The target, a blue (type 1) copper domain-containing protein from Pseudomonadota, possibly one domain of it: MKTIKSLLLVLGLSPMLVWAAGSMEGHASPASASKSAAGQPGKPAKVSRTVNVTMSDTMRFAPDSIQVKRGETVRFVVRNVGKVEHEMVIGTAAELKEHAQMMRSMPDAKHPTPNQITLAPGKQGTLVWQFDGPGTVEFACLVPGHFEAGMVGKVAVK

The starting binder, a nanobody of 122 residues: QVQLVETGGGLVQAGGSLRLSCAASGNTSRISIMGWYRQAPGKQRELVAAIASAGMIAYADSVQGRFTISRDNAKNAVYLQMNSLTPEDTAVYFCNAKEFDEENDDEYTDYWGQGTQVTVSS

The two are predicted to dock like this:
């Protein structure tokens, strides 16, 4: 039985948003050791390249398609060029779908997620990620409505 | 229909621990998120913890670091280990399961257990 059309969930997951004015902020938190097919938090000393990613109010990442080698550690420098909050969350398709469902249904919950960076309008930060396995990894903005509008990118791990 | 059965509530002294269990039965194939809410006398029901089938976890601020949620997908069961309990944790704890619409991820159905009382004495 289907009962509720987004009436409980549309809501502010805003409390987790933290900015530092005038600096490159938004480092991924050190994680408890969680393994994912999408990879793991990268070590800064192992970074092989830096990729600049912009997030815009057109609900797009630029670039939205990236190719990496298995085992490669990438520093993402992420900038929100829009007027609303955006985020970059790295995961498998299943992980991103469930994360989006949790954000919509539990707006007051904390997610200790080392695989994401959330940025207020005009802010910039970094996310360092190691891509372990072959296959496709995704990244998305999971602010309610943005994922559904197609704010998704792909990383091909070869 | 999904039925949820909770166990493990009771009376405990401050600083103590309890473990809640909840098992889902019925048409559980579309349940993606399971978790626990609580309601203290005179207060609104609030999220405590939730866990998705792929393992994503969320906690309320008030329980972060003290409570641990886990899930056994094969048994359709969810567990809440509650440590370092205080009188402020006294409430009826409800198991919750969420079934999302296949066509519209903005829509979901909540299923609730009957609730189990947790009482923390000073």
């Amino acid at each position: 039985m289907k009962t509720i059309k987004s009436l409980l969930l549309v809501l502010g997951l805003s409390p987790m948003l933290v900015w530092a004015a005038g600096s490159m902020e938004g480092h991924a938190s050190p994680a408890s050791a969680s393994k994912s097919a999408a990879g793991q938090p990268g070590k800064p000393a192992k970074v092989s390249r830096t990729v600049n990613v912009t997030m815009s109010d057109t609900m797009r990442f630029a670039p939205d398609s990236i190719q990496v080698k298995r085992g490669e550690t990438v520093r993402f420098v992420v900038r929100n060029v829009g007027k609303v909050e955006h985020e970059m969350v790295i995961g498998t398709a299943a992980e991103l779908k469930e994360h989006a469902q949790m954000m919509r249904s539990m707006p007051d919950a904390k997610h200790p997620t080392p695989n994401q960076i959330t940025l207020a309008p005009g802010k910039q930060g970094t996310l360092v990620w190691q891509f372990d396995g072959p296959g496709t990894v995704e990244f998305a903005c999971l602010v309610p409505g943005h994922f559904e509008a197609g704010m998704v990118g792909k990383v091909a791990v070869k | 229909q999904v039925q949820l059965v909770e166990t493990g509530g009771g009376l405990v002294q401050a600083g103590g621990s309890l473990r809640l269990s909840c098992a889902a039965s019925g048409n559980t194939s579309r349940i993606s998120i399971m978790g626990w809410y609580r309601q203290a006398p005179g207060k609104q029901r609030e999220l405590v913890a939730a866990i998705a089938s792929a393992g994503m976890i969320a906690y309320a601020d008030s329980v972060q670091g003290r409570f641990t949620i886990s899930r056994d997908n094969a048994k359709n069961a969810v567990y809440l280990q509650m440590n370092s309990l205080t009188p402020e944790d006294t409430a009826v704890y409800f198991c919750n399961a969420k079934e999302f619409d296949e066509e519209n991820d903005d829509e979901y159905t909540d299923y609730w257990g009957q609730g189990t009382q947790v009482t923390v004495s000073s």

The site centred on a helical stretch of the target, from Ala94 to Ser105, and the following loop, which carries Met106 and Lys110. The nanobody met it with all three CDR loops and part of its framework. Numbering is sequential along each chain, with no antibody scheme applied. All structures here were predicted, and every change in binding was computed from them rather than measured.

Each step edited the template, meaning the best nanobody so far, and was judged against it.

Step 1 changed Ala54 to His in CDR2 and Asp106 to Gln in CDR3, and the modelled interaction stayed about the same. His54 kept alanine's backbone hydrogen bond to target Glu98, added a side-chain bond to it, and packed along the helix. The neutral Gln106 escaped a like charge, target Glu148, but gave up a salt bridge to target Arg104. Gains and losses may have cancelled, and neither edit was kept.

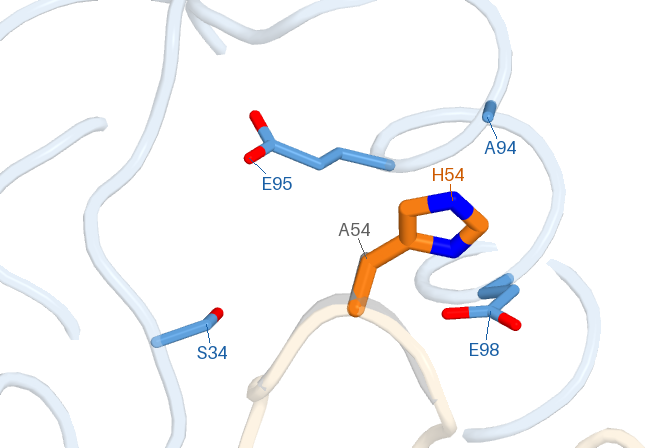
Ala54 to His beside target Ala94, Glu95 and Glu98, with the old binder laid onto the new pose, the old side chain gray, the new one orange and target residues blue. In every panel, a dashed line is a polar contact in that particular model; the description keeps to bonds found in a majority of the models.

Step 2 made two CDR2 edits, Ala52 to Gly and Ile57 to Glu, and the modelled interaction got stronger. Ala52 had packed against target Glu98, whereas glycine only grazed it and target Met102. Position 57 lay lightly against the target loop before and after. The contacts do not explain the gain, though removing a methyl group may have let CDR2 settle differently as the pose shifted. Both edits entered the template.

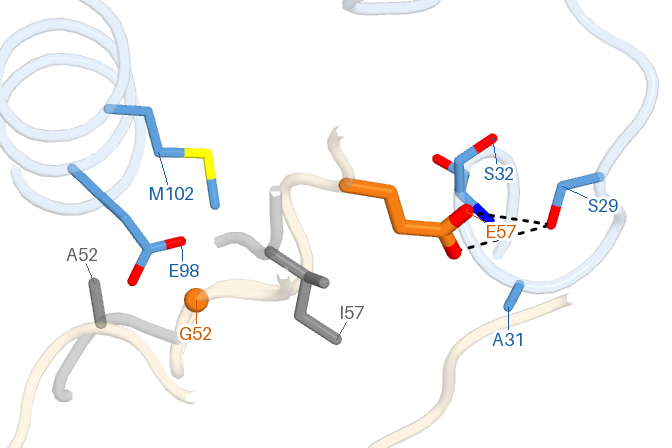
Ala52 to Gly and Ile57 to Glu, with target Ser32, Glu98 and Met102.

Glu107 to Thr, in CDR3, was step 3, and it left the modelled interaction essentially unchanged. Neither side chain held a lasting contact with the target in this pose, so the charge probably mattered little. Glu107 stayed.

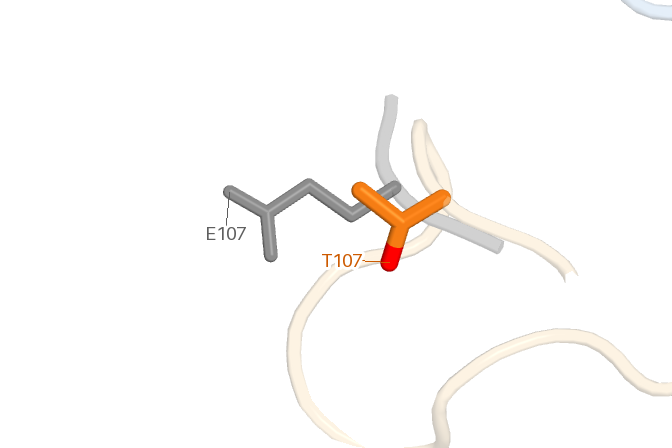
Glu107 to Thr, with no target residue near enough to be drawn.

In step 4, Gly52 to Arg in CDR2 made the modelled interaction much weaker. Glycine had sat just off target Glu98 and Met102, and with arginine no reliable pose emerged. A positive charge near a glutamate can look attractive, but there was probably no room for so long a side chain. The template kept its glycine.

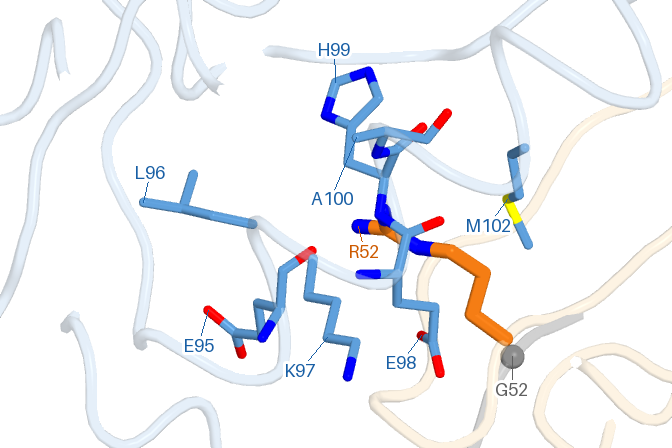
Gly52 to Arg, laid onto the earlier pose, near target Glu98, His99 and Met102.

Step 5 paired Gly52 to Phe with Tyr59 to Arg, both in CDR2. The modelled interaction weakened sharply, and the complex could not be placed with confidence. Tyr59 had shared a backbone-to-backbone hydrogen bond with target Lys110, and arginine would put a like charge nearby. Crowding at position 52 would fit step 4, but either edit could have contributed. Both were discarded.

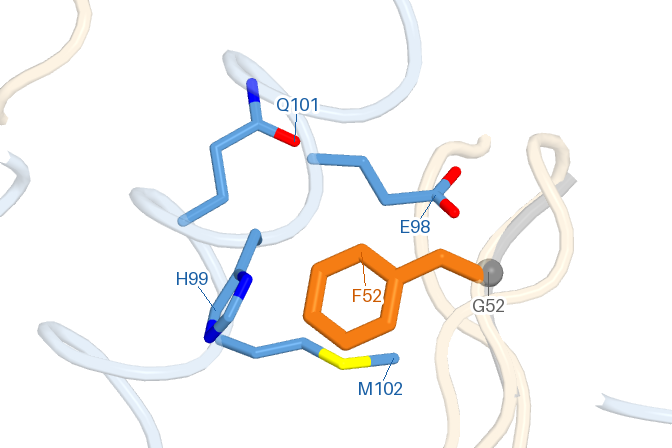
Gly52 to Phe, laid onto the earlier pose, near target Glu98, Gln101 and Met102.

Step 6 took Ser32 to Tyr and Ile33 to Leu in CDR1, giving a far weaker modelled interaction. The binder's Ser32 had hydrogen-bonded to target Gln101, while Ile33 packed on that residue and target Met102. The variant had no dependable pose. A bulky ring, a differently branched side chain or both may have spoiled a close fit, and CDR1 was left as it was.

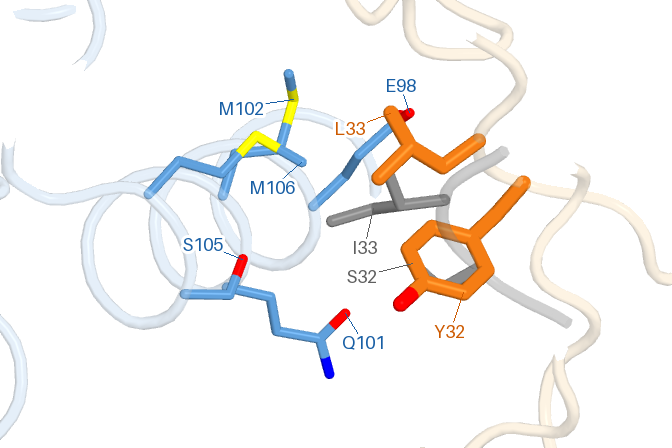
Ser32 to Tyr and Ile33 to Leu, facing target Gln101, Met102 and Met106.

With Ser53 to Phe and Tyr59 to Glu in CDR2, step 7 left the modelled interaction about level. Phe53 lost serine's side-chain hydrogen bond to target Glu98 but kept the backbone one, and Glu59 kept the backbone bond to target Lys110. The binder's Lys98 slipped off target Met106. Main-chain bonds can survive very different side chains, which may explain the tolerance. The template did not change.

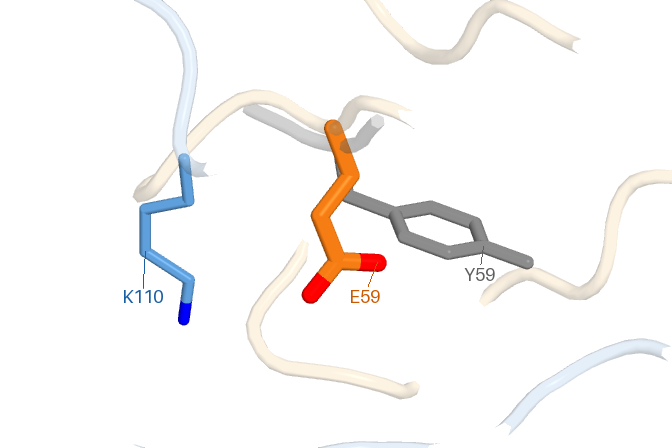
Tyr59 to Glu beside target Lys110, with the old binder laid onto the new pose.

Step 8 was Met56 to Val in CDR2, and the modelled interaction strengthened. Methionine had packed on target Glu98, His99 and Met102, with a backbone hydrogen bond to Glu98. Valine preserved all of this and, in a shifted pose, also reached target Glu95. A compact, less flexible hydrophobic group seems to have fitted the helix more snugly. Val56 was carried forward.

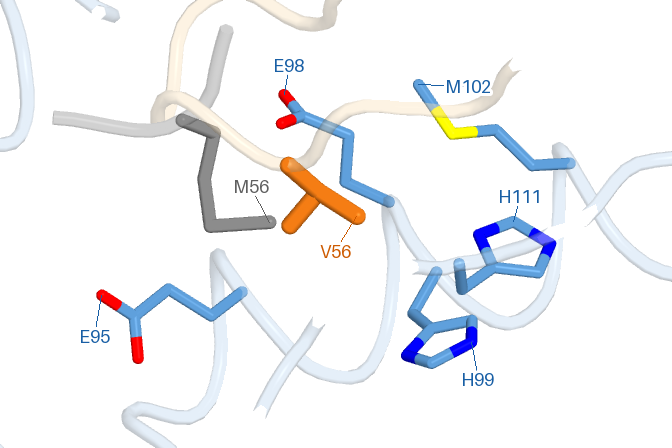
Met56 to Val among target Glu95, Glu98, His99 and Met102.

Step 9 combined Gly52 to Arg in CDR2 with Lys98 to Asn in CDR3, and the modelled interaction became much weaker. Lys98 had rested on target Ser105 and Met106, but the variant yielded no trustworthy pose to compare. Arg52 alone had done the same in step 4, so little could be learned about asparagine. Neither edit was retained.

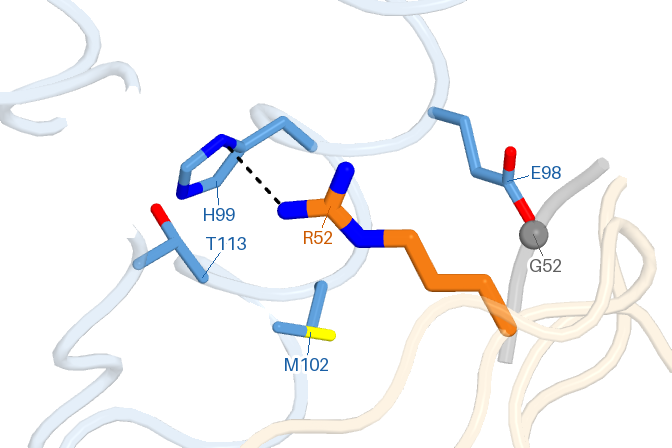
Gly52 to Arg, with target Glu98, His99 and Met102.

Ala50 to Gly and Ser53 to Gly, the CDR2 edits of step 10, made no real difference to the modelled interaction. Ala50 had packed on target Met106, which glycine only brushed. Gly53 held the backbone bond to target Glu98 without serine's side-chain bond, again suggesting that the hydroxyl was dispensable. The template stood.

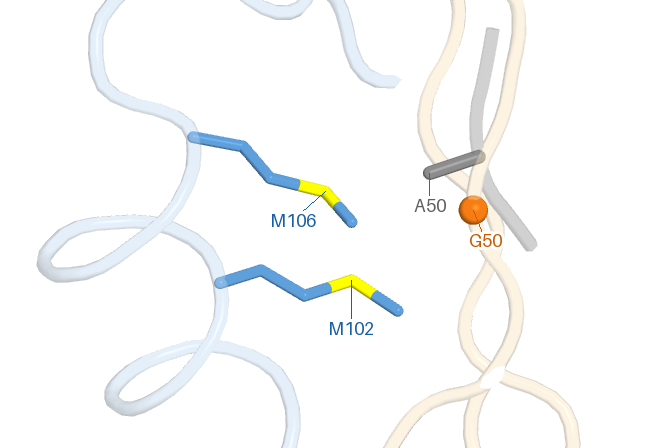
Ala50 to Gly, opposite target Met102 and Met106.

Step 11 changed Ala54 to Met in CDR2 and Asp110 to Tyr in CDR3, and the modelled interaction weakened greatly. Ala54 had packed on target Ala94 and Glu95 and bonded to target Glu98 through its backbone, while Asp110 had no stable target contact. No confident pose remained. Histidine had fitted at position 54 in an earlier template, so bulk alone was a doubtful explanation. Both edits were dropped.

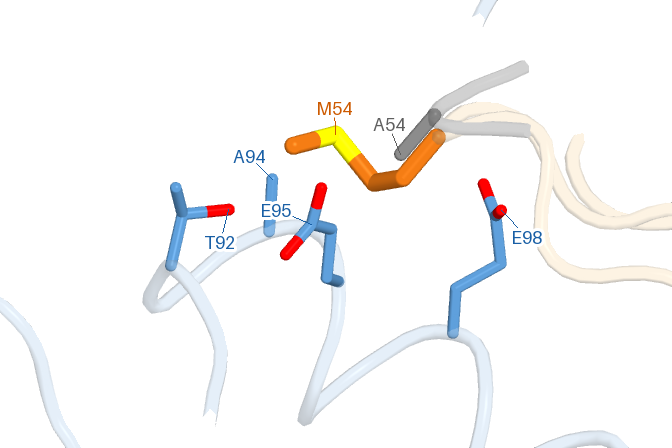
Ala54 to Met, laid onto the earlier pose, near target Ala94, Glu95 and Glu98.

Step 12 made the single CDR3 edit Asp110 to Pro, and the modelled interaction got weaker. Neither residue touched the target consistently, yet the pose moved: the binder's Ser32 lost its bond to target Gln101, and its Lys98 left target Met106. The effect appeared indirect, perhaps because aspartate helped to hold CDR3 in shape. Asp110 remained.

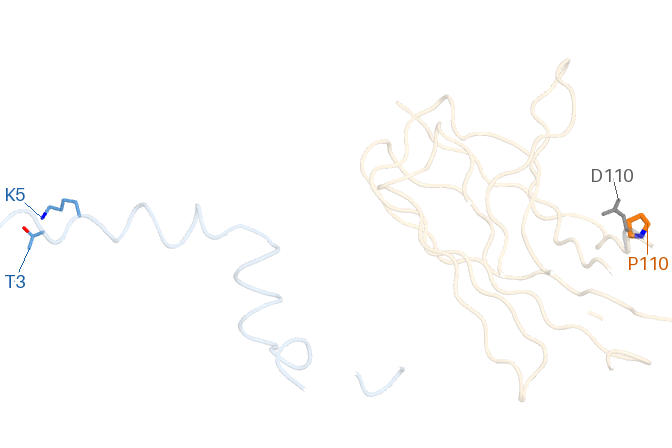
Asp110 to Pro, with target Thr3 and Lys5.

In step 13, Glu57 to Ala in CDR2 and Asp110 to Tyr in CDR3 left the modelled interaction far weaker. Ala57 kept the backbone bond that glutamate had made to target His111, and Tyr110 found no steady partner. Although Ala54 gained packing on target Glu98, CDR1 lost its hold on target Gln101 and Met102. Step 12 made position 110 a suspect, without clearing Ala57. The pair was set aside.

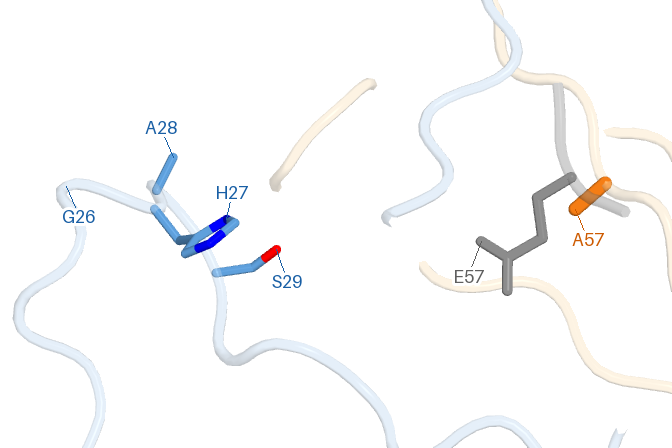
Glu57 to Ala, near target Gly26, His27, Ala28 and Ser29.

Step 14 brought Gly52 to Ala in CDR2 and Asn104 to Asp in CDR3, weakening the modelled interaction. The restored methyl group packed on target Glu98, but the binder's Gly55 and Val56 lost their backbone bonds to that residue, and Val56 its packing there. Position 104 made no lasting contact either way. Even alanine may have propped CDR2 away from the helix, though the edits were not separated. Neither was adopted.

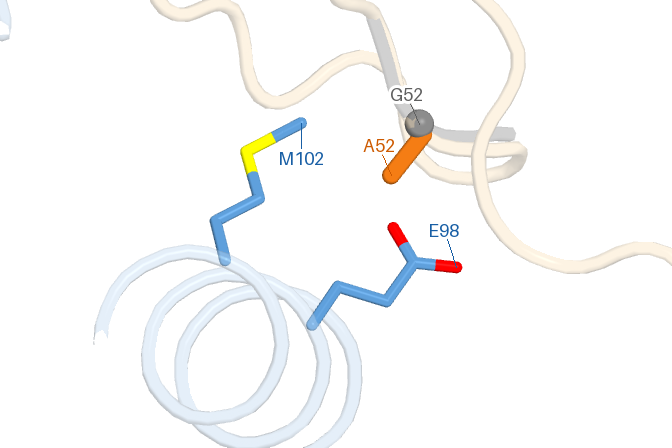
Gly52 to Ala, against target Glu98 and Met102.

Step 15 changed Ser53 to Lys in CDR2 and Lys98 to Gln in CDR3, and the modelled interaction grew stronger. Lys53 kept only the backbone bond to target Glu98, with no salt bridge, though its charge might suit this acidic patch. Gln98 traded lysine's packing on target Ser105 and Met106 for a hydrogen bond to Ser105, a natural partner for an amide. The credit could not be divided, and both edits joined the template.

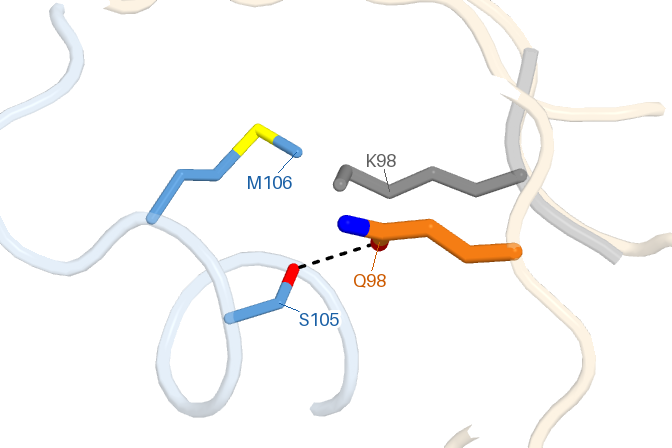
Lys98 to Gln, beside target Ser105 and Met106.

Phe100 to Tyr in CDR3, step 16, made the modelled interaction weaker. Tyrosine packed on target Gln101 as phenylalanine had and added a hydrogen bond to it, while the binder's Asp105 gained contact with target Lys97. These contacts do not account for the loss, but a new hydrogen bond does not always repay the water it displaces. Phe100 was retained.

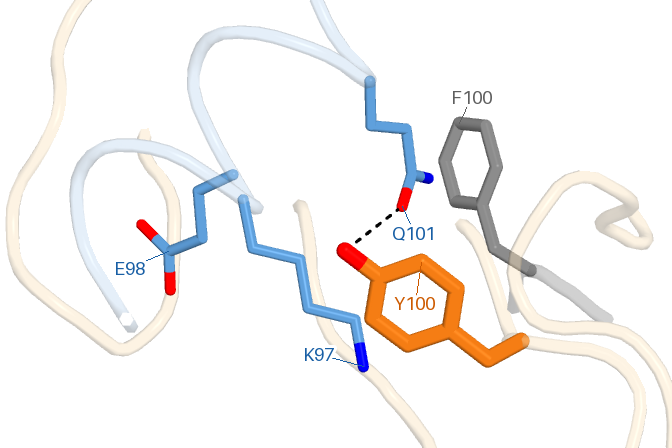
Phe100 to Tyr near target Lys97, Glu98 and Gln101, with the old binder laid onto the new pose.

Step 17 took Ala54 to Leu and Tyr59 to Leu in CDR2, and a weaker modelled interaction followed. Leu54 extended alanine's packing to target Glu98, and Leu59 matched tyrosine's contacts with target Lys110 and Pro112. As the pose shifted, the binder gained contacts with target Lys110 and Arg104, but Ser32 lost target Gln101 and Val56 lost target Glu95. Those losses may have outweighed the gains. The template was unchanged.

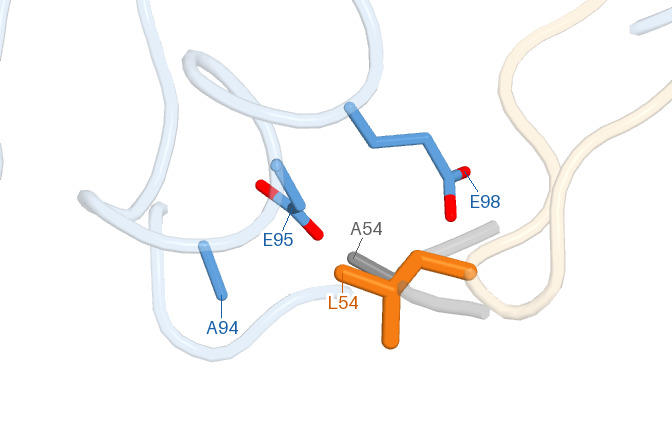
Ala54 to Leu, beside target Ala94, Glu95 and Glu98.

Step 18 paired Ala58 to Leu in CDR2 with Tyr108 to Phe in CDR3, and the modelled interaction weakened. Leucine packed on target Met102, Met106, Ala109 and His111, which alanine had only skimmed, and Phe108 stayed on target Ser105. However, the binder's Glu57 and Tyr59 lost their backbone bonds to the target loop, and its Ser32 let go of target Gln101. Leucine may have acted as a wedge. Neither edit was kept.

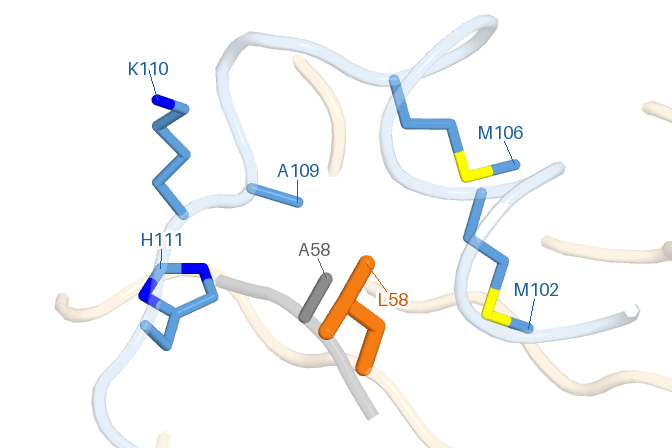
Ala58 to Leu, among target Met102, Met106, Ala109, Lys110 and His111.

The best design overall was the template from step 15, carrying Ala52 to Gly, Ser53 to Lys, Met56 to Val, Ile57 to Glu and Lys98 to Gln. Its modelled interaction was far stronger than that of the starting nanobody, and its interface was predicted with confidence.

Its sequence: QVQLVETGGGLVQAGGSLRLSCAASGNTSRISIMGWYRQAPGKQRELVAAIGKAGVEAYADSVQGRFTISRDNAKNAVYLQMNSLTPEDTAVYFCNAQEFDEENDDEYTDYWGQGTQVTVSS

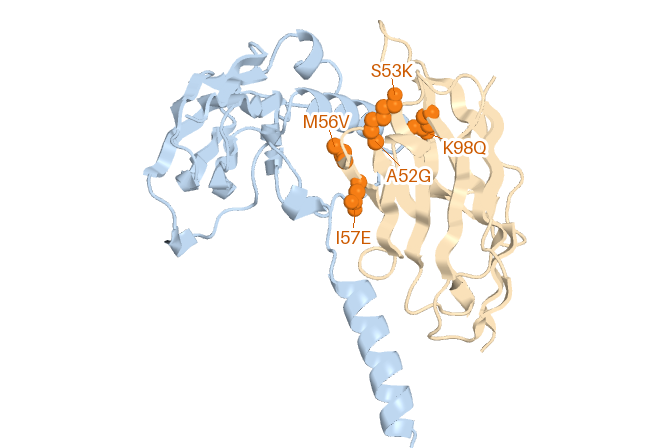
The whole final complex, with the target pale blue, the binder pale orange and the side chains that differ from the start as orange spheres.

For this target, the predictions favored a CDR2 that lay close against the helix and loop, with backbone hydrogen bonds from positions 53 and 54 to target Glu98, from 57 to target His111 and from 59 to target Lys110. That fit went with glycine at 52, alanine at 54 and 58, and a compact valine at 56. Positions 53 and 59 accepted varied side chains.

Around this core, the favored binder placed a small polar Ser32 and hydrophobic Ile33 and Phe100 against target Gln101, and Leu47 and Ala50 on target Met106. Gln98 offered an amide to target Ser105, and Asp106 a negative charge to target Arg104. The predictions argued against adding a side chain at 52, a hydroxyl at 100 or a substitution at Asp110, and, less cleanly, against bulk at 32 or 58. Extra contacts were not enough, especially when the binder lost its backbone bonds or the hold of CDR1 on the helix.